Mutating an antibody Fv against a CBS domain-containing protein

The target was a CBS domain-containing protein: MNSVNQIMSKNVACVSSSQSIQEAAQLMSQHNVGSIPVVDNSQMKGIITDRDITLRTTAEGRESNTKVSDVMTSHVVSGSPDMSYEEASQMMAQNQIRRLPIVENGQLAGMVALGDLSVNQLSNDSAGSALSNISDQHK

The starting Fv, with VH and VL each numbered sequentially: VH: QVQLVQSGAEVKKPGASVKVSCKAFGYNFEDYAIHWVRQAPGQGLEWVGWIDPLNGKTNYAQKFQGRVTMTRDTSISTAYMELSRLRSDDTAVYYCAREHRFQLYFDIWGQGTMVTVSS VL: DIQMTQSPSSVSASVGDRVTIACRASESVGYQLNWYQQRPGKAPQLLIYAAKRLQSGVPSRFSGSGSGTDFTLTINSLQPEDFATYYCQQYTPTSYTFGGGTKLEIK

A model of the two together, with the target as the first chain:
Amino acid sequence: MNSVNQIMSKNVACVSSSQSIQEAAQLMSQHNVGSIPVVDNSQMKGIITDRDITLRTTAEGRESNTKVSDVMTSHVVSGSPDMSYEEASQMMAQNQIRRLPIVENGQLAGMVALGDLSVNQLSNDSAGSALSNISDQHK
Amino acid sequence: QVQLVQSGAEVKKPGASVKVSCKAFGYNFEDYAIHWVRQAPGQGLEWVGWIDPLNGKTNYAQKFQGRVTMTRDTSISTAYMELSRLRSDDTAVYYCAREHRFQLYFDIWGQGTMVTVSS
Amino acid sequence: DIQMTQSPSSVSASVGDRVTIACRASESVGYQLNWYQQRPGKAPQLLIYAAKRLQSGVPSRFSGSGSGTDFTLTINSLQPEDFATYYCQQYTPTSYTFGGGTKLEIK
């Protein structure tokens, strides 16, 4: 039985809740990702996305030095290290996300990307559904 | 100990408003969403909405949109739910509940607040 | 919103029986389904999260199964303290929906 612990990325770029959305956007650009975990004192606090930043700056007129905590998504969908590939694929599909934070004892243990699940061929239908749902979200 | 303590029972007339409080103890109030769930006498559970105490973001069930307002005061670790234009079918026990940060289930519940709406 | 249908609405069973409660979603919820127990006069308490994962301190006679639209809570070897109402609950960031509940009465 394959768990996400076997394939998750453990070297994960993070920001603190008190850092700026400019710093978060810079990490997104540097790592070519649309989301960055927010971690304070080893504790997972939330996720900040490029959509969060866009909505807060463009739609609401907030400055680039706005704190991550003010715009982040603290209502976090996450997995555990013992989660199966299929469970992870289904969770990403249902929540329209491409990257799933893996949390253990309140701490960020790693990240699972949808592409990692497709390469391992455990949930082809679930991975296909997640990719389709993510495409619809960005339309 | 981790707990949520709610304000006492209320009796209201139709058309009035009610504001129920929910005070958090034993954990960092800003770290967990607070949900409100109601239960009419002899009936099932009905989700009302949530508030994120960190930034004040809210989300309300469609049925309550326009009649409910959720707020918080982080200095006293307290969440509030105000329901306006009360009707007799708003008679229920109103629970506050803390959502687990990562698995999105309600792990700590308040004792409930009975709100009675009668003419 | 996603509709959650529970069946049966009530059930009577004897101590030691195996009881099964069903929950159906109007559209797929994946594994995002929780089960709560509510004893008379008390707030609900979590039993099962993520469709099948037992909350800490919940007896192993409780189990959950299913995914997508069809879910089951099973109580093996029913005990007198299991008299309660059971609710399933699905969630998305914008919608949390409970089933109508199943009242379990011990014969």

Every structure and binding outcome described here was predicted by computation, and none was measured.

Mutant 1. The binder received VH L104D, VL K52H and VL Y96D, and predicted binding declined sharply. In the starting Fv, VH L104 lay against target V77, VL K52 formed a salt bridge with target E87, and VL Y96 both touched and hydrogen-bonded to target H75. The mutant could not be placed reliably, so its contacts were unknown. Burying a carboxylate is costly, which made the aspartates plausible culprits, though none of the mutations was tested alone.

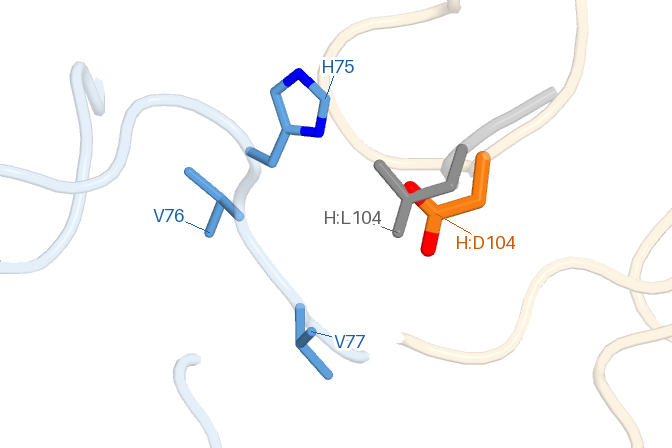
VH L104D beside target H75, V76 and V77, with the old side chain in gray, the new one in orange and target residues in blue. The close-ups each come from a single predicted structure, whose polar contacts are dashed; the text counts only contacts that most of the models share.

Mutant 2. For VH F102L with VL V29I, expected binding was far weaker than that of the parent sequence. VH F102 had rested against target M44, S78 and V103, its backbone hydrogen-bonded to S78, while VL V29 only grazed target Q94. No dependable complex emerged to explain why such conservative mutations cost so much.

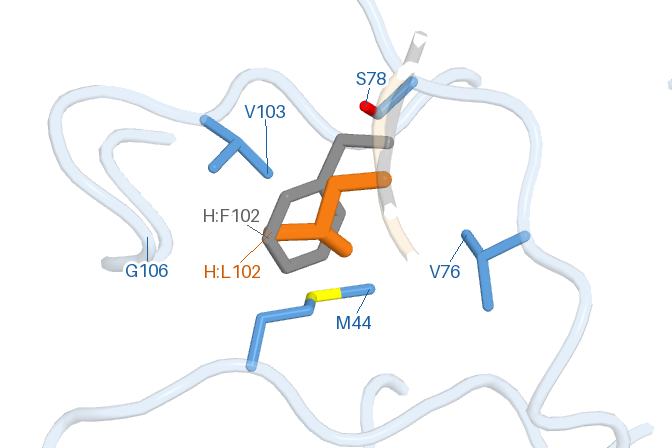
VH F102L among target M44, V76, S78, V103 and G106.

Mutant 3. With VH N55S, VL S28Y and VL V29Q, predicted recognition of the target was much poorer than in the parent sequence. The original contacts were marginal: VH N55 brushed target S69, D70 and M72, and both VL residues brushed target Q94. The larger VL side chains may have disturbed CDR-L1, but the modelled complex was too uncertain to tell.

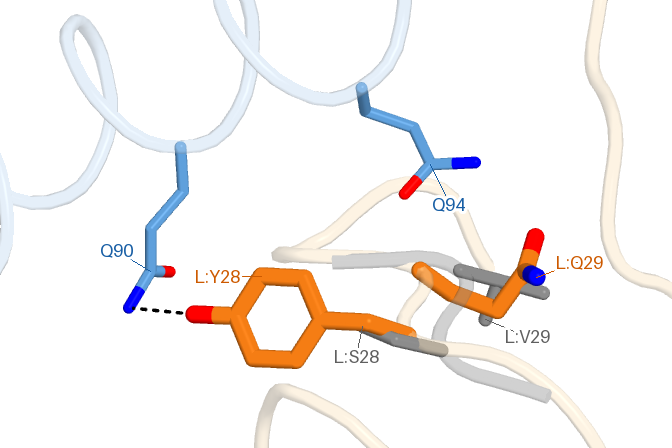
VL S28Y and V29Q near target Q90 and Q94.

Mutant 4. When VH A33F and VH L104M were introduced, computed binding stayed about the same. VH A33 had scarcely reached target H75, whereas phenylalanine lay against S74 and H75. The methionine kept leucine's contact with target V77 and added H75. Among other shifts, VH N55 gained a hydrogen bond to target S74, and VH R101 lost one to the backbone of target M44. Broader contact brought no clear benefit, and the starting Fv remained the parent sequence.

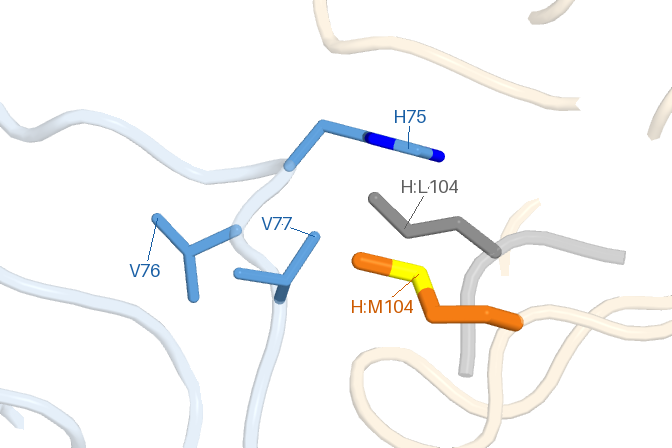
VH L104M alongside target H75, V76 and V77.

Mutant 5. VH H100R, F102S and L104M together were predicted to improve binding. VH R100 just reached target N105 and G106, where histidine had made no lasting contact. VH S102 gave up the ring's packing against target M44 and S78 but added a main-chain-to-main-chain hydrogen bond with S78, perhaps because a small side chain let the backbones approach. VH M104 still covered target V77. Elsewhere, VH L54 met target K45 and VH K57 engaged target D70, while VH R101 lost its bond to target M44. This mutant became the parent sequence.

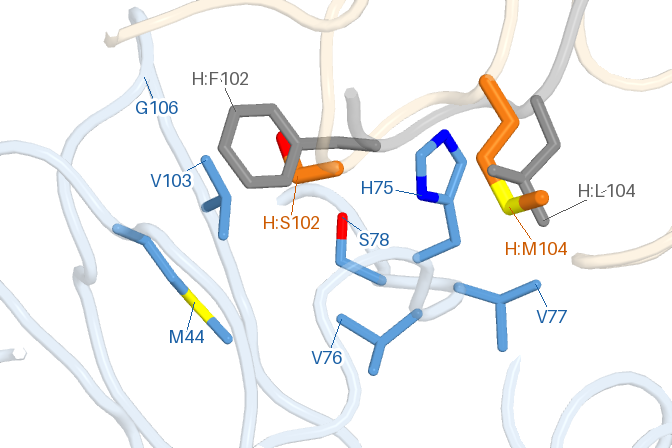
VH F102S and L104M with target M44, H75 to S78, V103 and G106.

Mutant 6. Under VH A33F and VL K52H, the modelled interface became stronger. The phenylalanine again reached target S74 and H75, while VL H52 replaced the salt bridge to target E87 with a hydrogen bond. New hydrogen bonds also joined VH N55 to target S74, VH K57 to the backbone of target M72, and the VL P93 backbone to target H75. The ring may have helped seat this target loop, but it had also appeared in the neutral mutant 4, so the credit could not be assigned. Both mutations were carried forward.

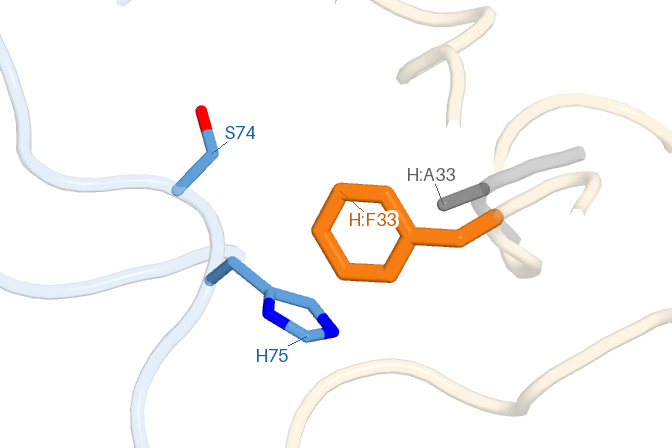
VH A33F next to target S74 and H75.

Mutant 7. The mutations were VH R100I and VH S102F, and the predicted outcome was a decline in binding. Isoleucine lost the contact that arginine by now made with target N105 and G106. The restored phenylalanine touched target M44, K45, G46, V76 and S78, yet the main-chain pairing with S78 disappeared, although its backbone still hydrogen-bonded to that residue. Extra packing apparently could not make up for these combined losses.

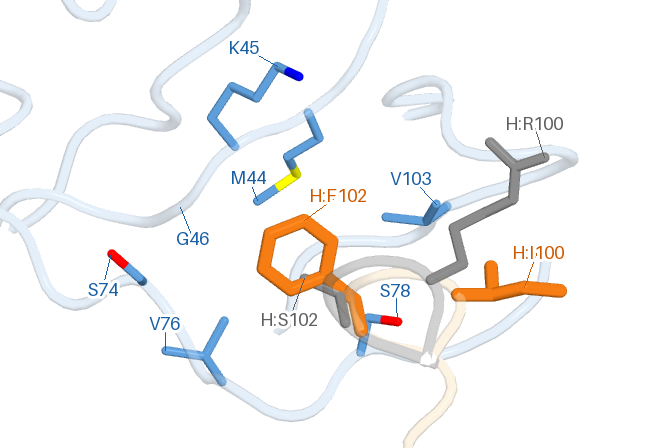
VH S102F and R100I with target M44 to G46, S74, V76, S78 and V103.

Mutant 8. For VL V29I with VL S95L, binding was expected to be stronger than that of the parent sequence. VL I29 grazed target Q94 just as valine had, and neither residue at VL 95 contacted the target consistently. The contacts did not explain the gain, although larger hydrophobic side chains might have steadied the VL loops. Both mutations entered the parent sequence.

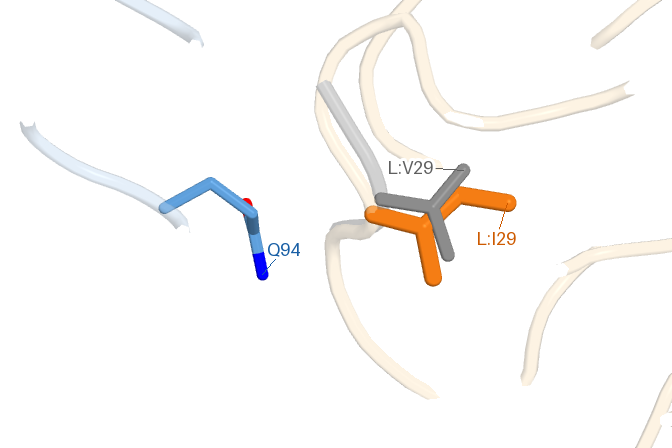
VL V29I near target Q94.

Mutant 9. With VH E99S, VL I29Y and VL G30Y, modelled recognition fell far below that of the parent sequence. VH E99 had hydrogen-bonded to target H75 and lain against it, while VL I29 and G30 only skimmed target Q94. No trustworthy binding arrangement was found. Serine was probably too short to stand in for glutamate, and the adjacent tyrosines may have crowded the target helix.

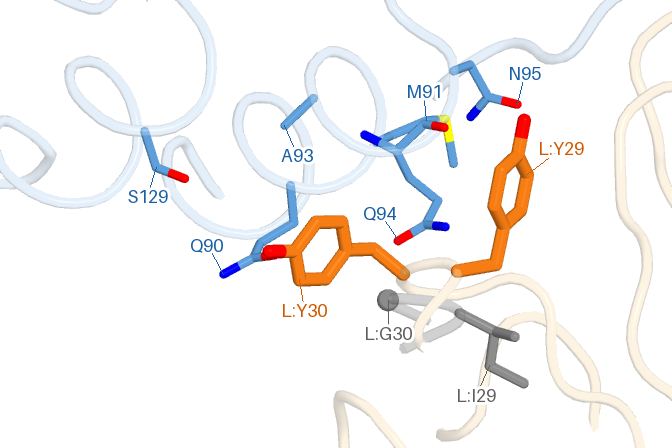
VL I29Y and G30Y, laid onto the parent sequence's pose, near target Q90, M91, A93, Q94 and N95.

Mutant 10. Once VL I29H, G30Q and Y31K were introduced, predicted binding weakened. VL H29 stayed at the fringe of target Q94, and VL Q30 gained packing against target Q90 and Q94. VL K31 formed a salt bridge with target E87 in place of tyrosine's contact with E87 and Q90, and VH W50 lost a hydrogen bond to target H75. A flat ring may suit this helix surface better than a flexible lysine, since exposed salt bridges often contribute little.

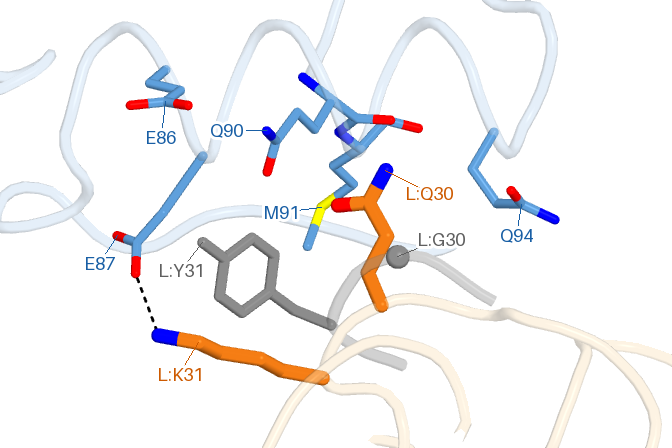
VL G30Q and Y31K facing target E86, E87, Q90, M91 and Q94.

Mutant 11. VH R101N, VH Q103E and VL T92S improved binding in the prediction. VH R101 had hydrogen-bonded to the backbone of target K45 while holding its own positive charge close to that lysine. Asparagine kept the bond and nestled against target M44 and K45, plausibly relieving the repulsion. VH E103 and VL S92 remained peripheral, near target G106 and H75 respectively. The VH E30 backbone gained a hydrogen bond to target K45, VH D31 met target Q43, and VH R100 bonded to the backbone of target N105, although VH S102 lost a bond to target V76. The mutations were carried forward together, their separate shares unknown.

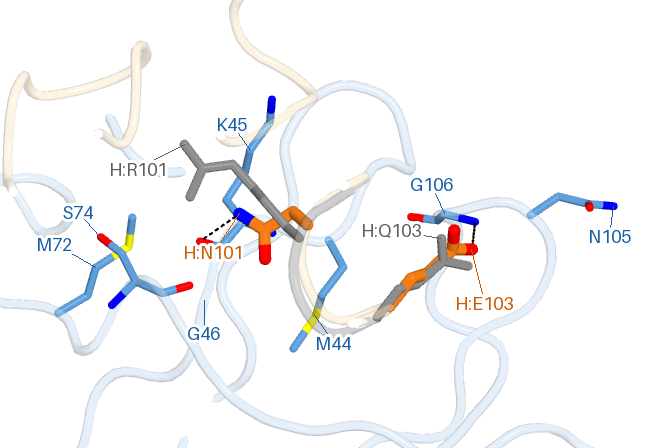
VH R101N and Q103E with target M44 to G46, N105 and G106.

Mutant 12. Under VH S102L, VH M104L and VL H52K, the predicted interface became much weaker. VH L102 kept the backbone hydrogen bond to target S78 and took up packing against target M44, which VH N101 lost. VH L104 touched target H75 and V77 but no longer V76, and VL K52 restored the salt bridge to target E87. VH R100 also lost its bond to target N105 and its packing against G106. Despite some new contacts, CDR-H3 seemed to have settled less favorably.

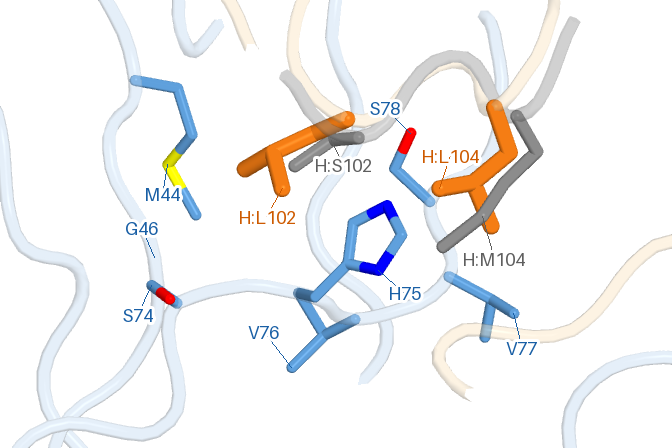
VH S102L and M104L with target M44, G46 and S74 to S78.

Mutant 13. VH R100H, VH M104L and VL H52K restored starting residues, and the computed result was a steep decline in binding. In the parent sequence, VH R100 held target N105 and G106, VH M104 spanned target H75 to V77, and VL H52 hydrogen-bonded to target E87. The mutant's position on the target was unresolved. It shared VH M104L and VL H52K with mutant 12, casting suspicion on that pair without separating them.

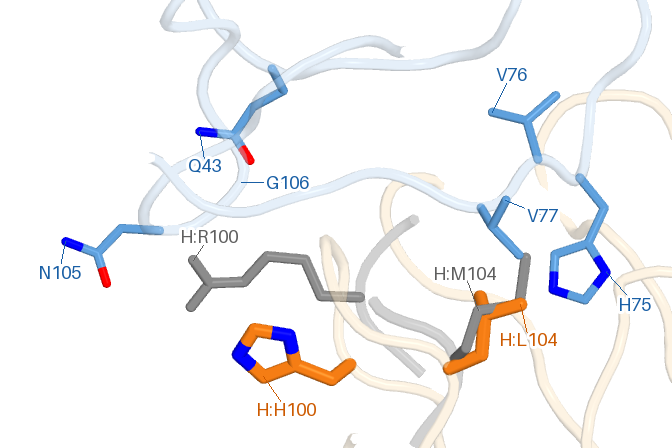
VH M104L and R100H with target Q43, H75 to V77, N105 and G106.

Mutant 14. For VH H35D with VL S28Y, expected binding was much weaker than that of the parent sequence. VH D35 lost histidine's faint contact with target H75, while VL Y28 preserved serine's backbone hydrogen bond to target Q94. Farther away, VH R100 stopped packing against target G106, as did VH N101 against target M44 and K45, although VH S102 regained its main-chain pairing with target S78. The harm may therefore have been indirect, passing through CDR-H3.

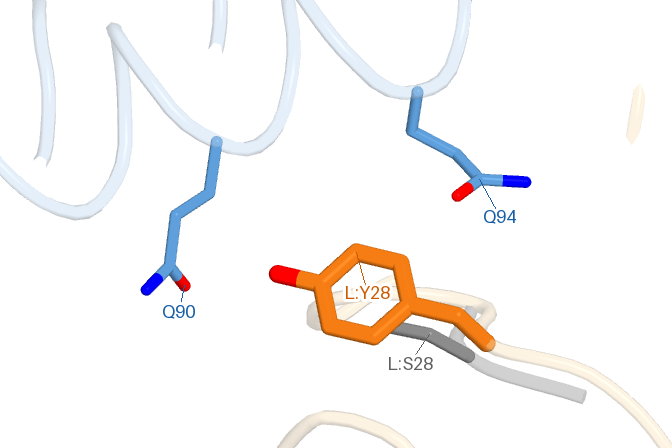
VL S28Y beside target Q90 and Q94.

Mutant 15. In the mutant carrying VH N101L and VL I29Q, predicted recognition was far poorer than in the parent sequence. Leucine still lay against target M44 and K45, but lacked the amide that had bonded to the K45 backbone, suggesting that similar size was not enough. VL Q29 grazed target Q94 as isoleucine had, and VH W50 lost its hydrogen bond to target H75. The same glutamine had appeared in mutant 3, so it could also have contributed.

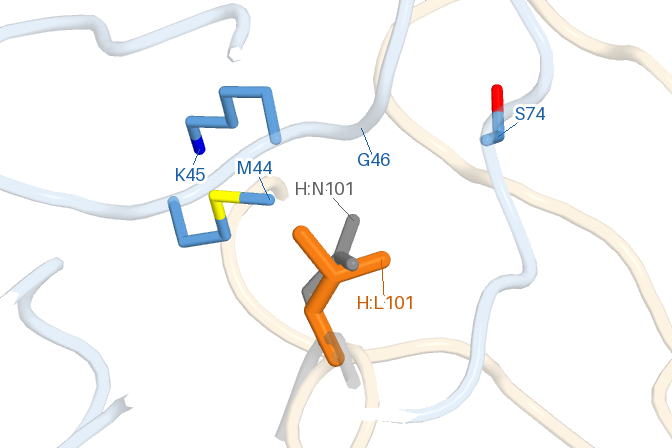
VH N101L near target M44, K45, G46 and S74.

Mutant 16. When VH E99D and VL P93Y were introduced, modelled binding weakened greatly. Both original residues had touched and hydrogen-bonded to target H75, the proline through its backbone. Aspartate, one methylene shorter than glutamate, made no persistent contact, and the tyrosine engaged target Q94 instead of H75 and V77. VH W50 also lost its bond to target H75, and VH N101 its packing against target M44 and K45. The new contacts apparently could not replace the network around that histidine.

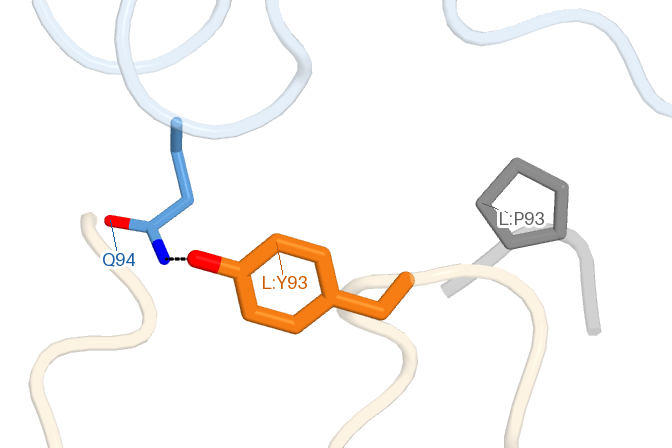
VL P93Y near target Q94, with the old binder laid onto the new pose.

Mutant 17. VH D31G and VL Y31K were predicted to impair binding severely. VH D31 had touched target Q43 and formed a salt bridge with K45, whereas glycine offered only a backbone hydrogen bond to K45. VL K31 paired with target E87 but gave up tyrosine's contact with Q90. Among other losses, VH N101 no longer bonded to target K45. As in mutant 10, a new salt bridge seemed insufficient to offset what was surrendered.

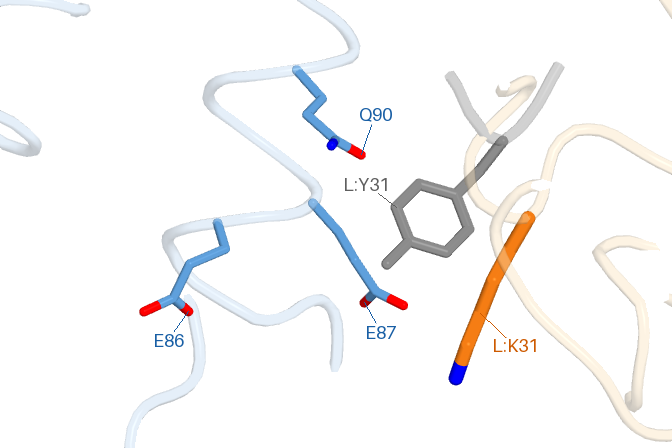
VL Y31K facing target E86, E87 and Q90.

The best design overall was mutant 11, predicted to bind far better than the starting Fv. It carried VH A33F, H100R, R101N, F102S, Q103E and L104M, together with VL V29I, K52H, T92S and S95L.

Its sequence: VH: QVQLVQSGAEVKKPGASVKVSCKAFGYNFEDYFIHWVRQAPGQGLEWVGWIDPLNGKTNYAQKFQGRVTMTRDTSISTAYMELSRLRSDDTAVYYCARERNSEMYFDIWGQGTMVTVSS VL: DIQMTQSPSSVSASVGDRVTIACRASESIGYQLNWYQQRPGKAPQLLIYAAHRLQSGVPSRFSGSGSGTDFTLTINSLQPEDFATYYCQQYSPTLYTFGGGTKLEIK

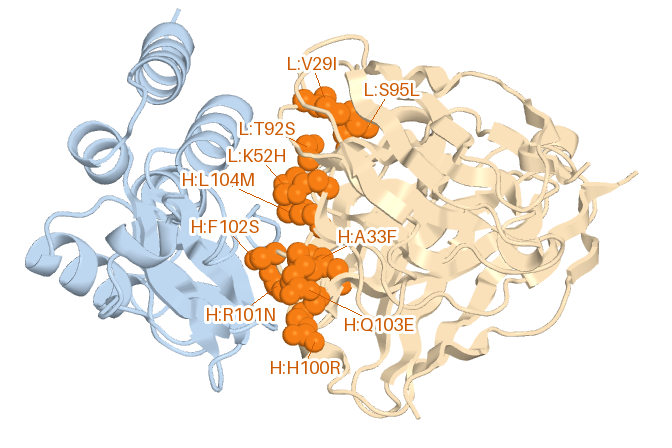
The whole final complex, with the target in pale blue, the binder in pale orange and side chains that differ from the start as orange spheres.

The predictions favored a binder that enclosed target S74 to V77, especially H75, with both packing and hydrogen bonds. That meant aromatics at VH 33, VH 50 and VL 96, glutamate at VH 99, methionine at VH 104 and proline at VL 93, with the polar VH D52 and N55 addressing target S74. Around target K45, they favored an acid at VH 31 and a neutral amide at VH 101. Arginine at VH 100 reached target N105 and G106, and a small serine at VH 102 suited target S78. Along the target helix, the favored design used tyrosine at VL 31, glutamine at VL 32 and histidine at VL 52, while VL R53 paired with target D82 and E87.

The predictions disfavored shortening VH 99, placing bulky hydrophobic residues at VH 102, putting positive charge or a purely nonpolar side chain at VH 101, and introducing aspartates around target H75 and V77. Lysine at VL 31, tyrosine at VL 28 and polar or aromatic residues at VL 29 likewise appeared only in mutants with weaker predicted binding. Because every mutant combined mutations, each of these preferences remained an inference.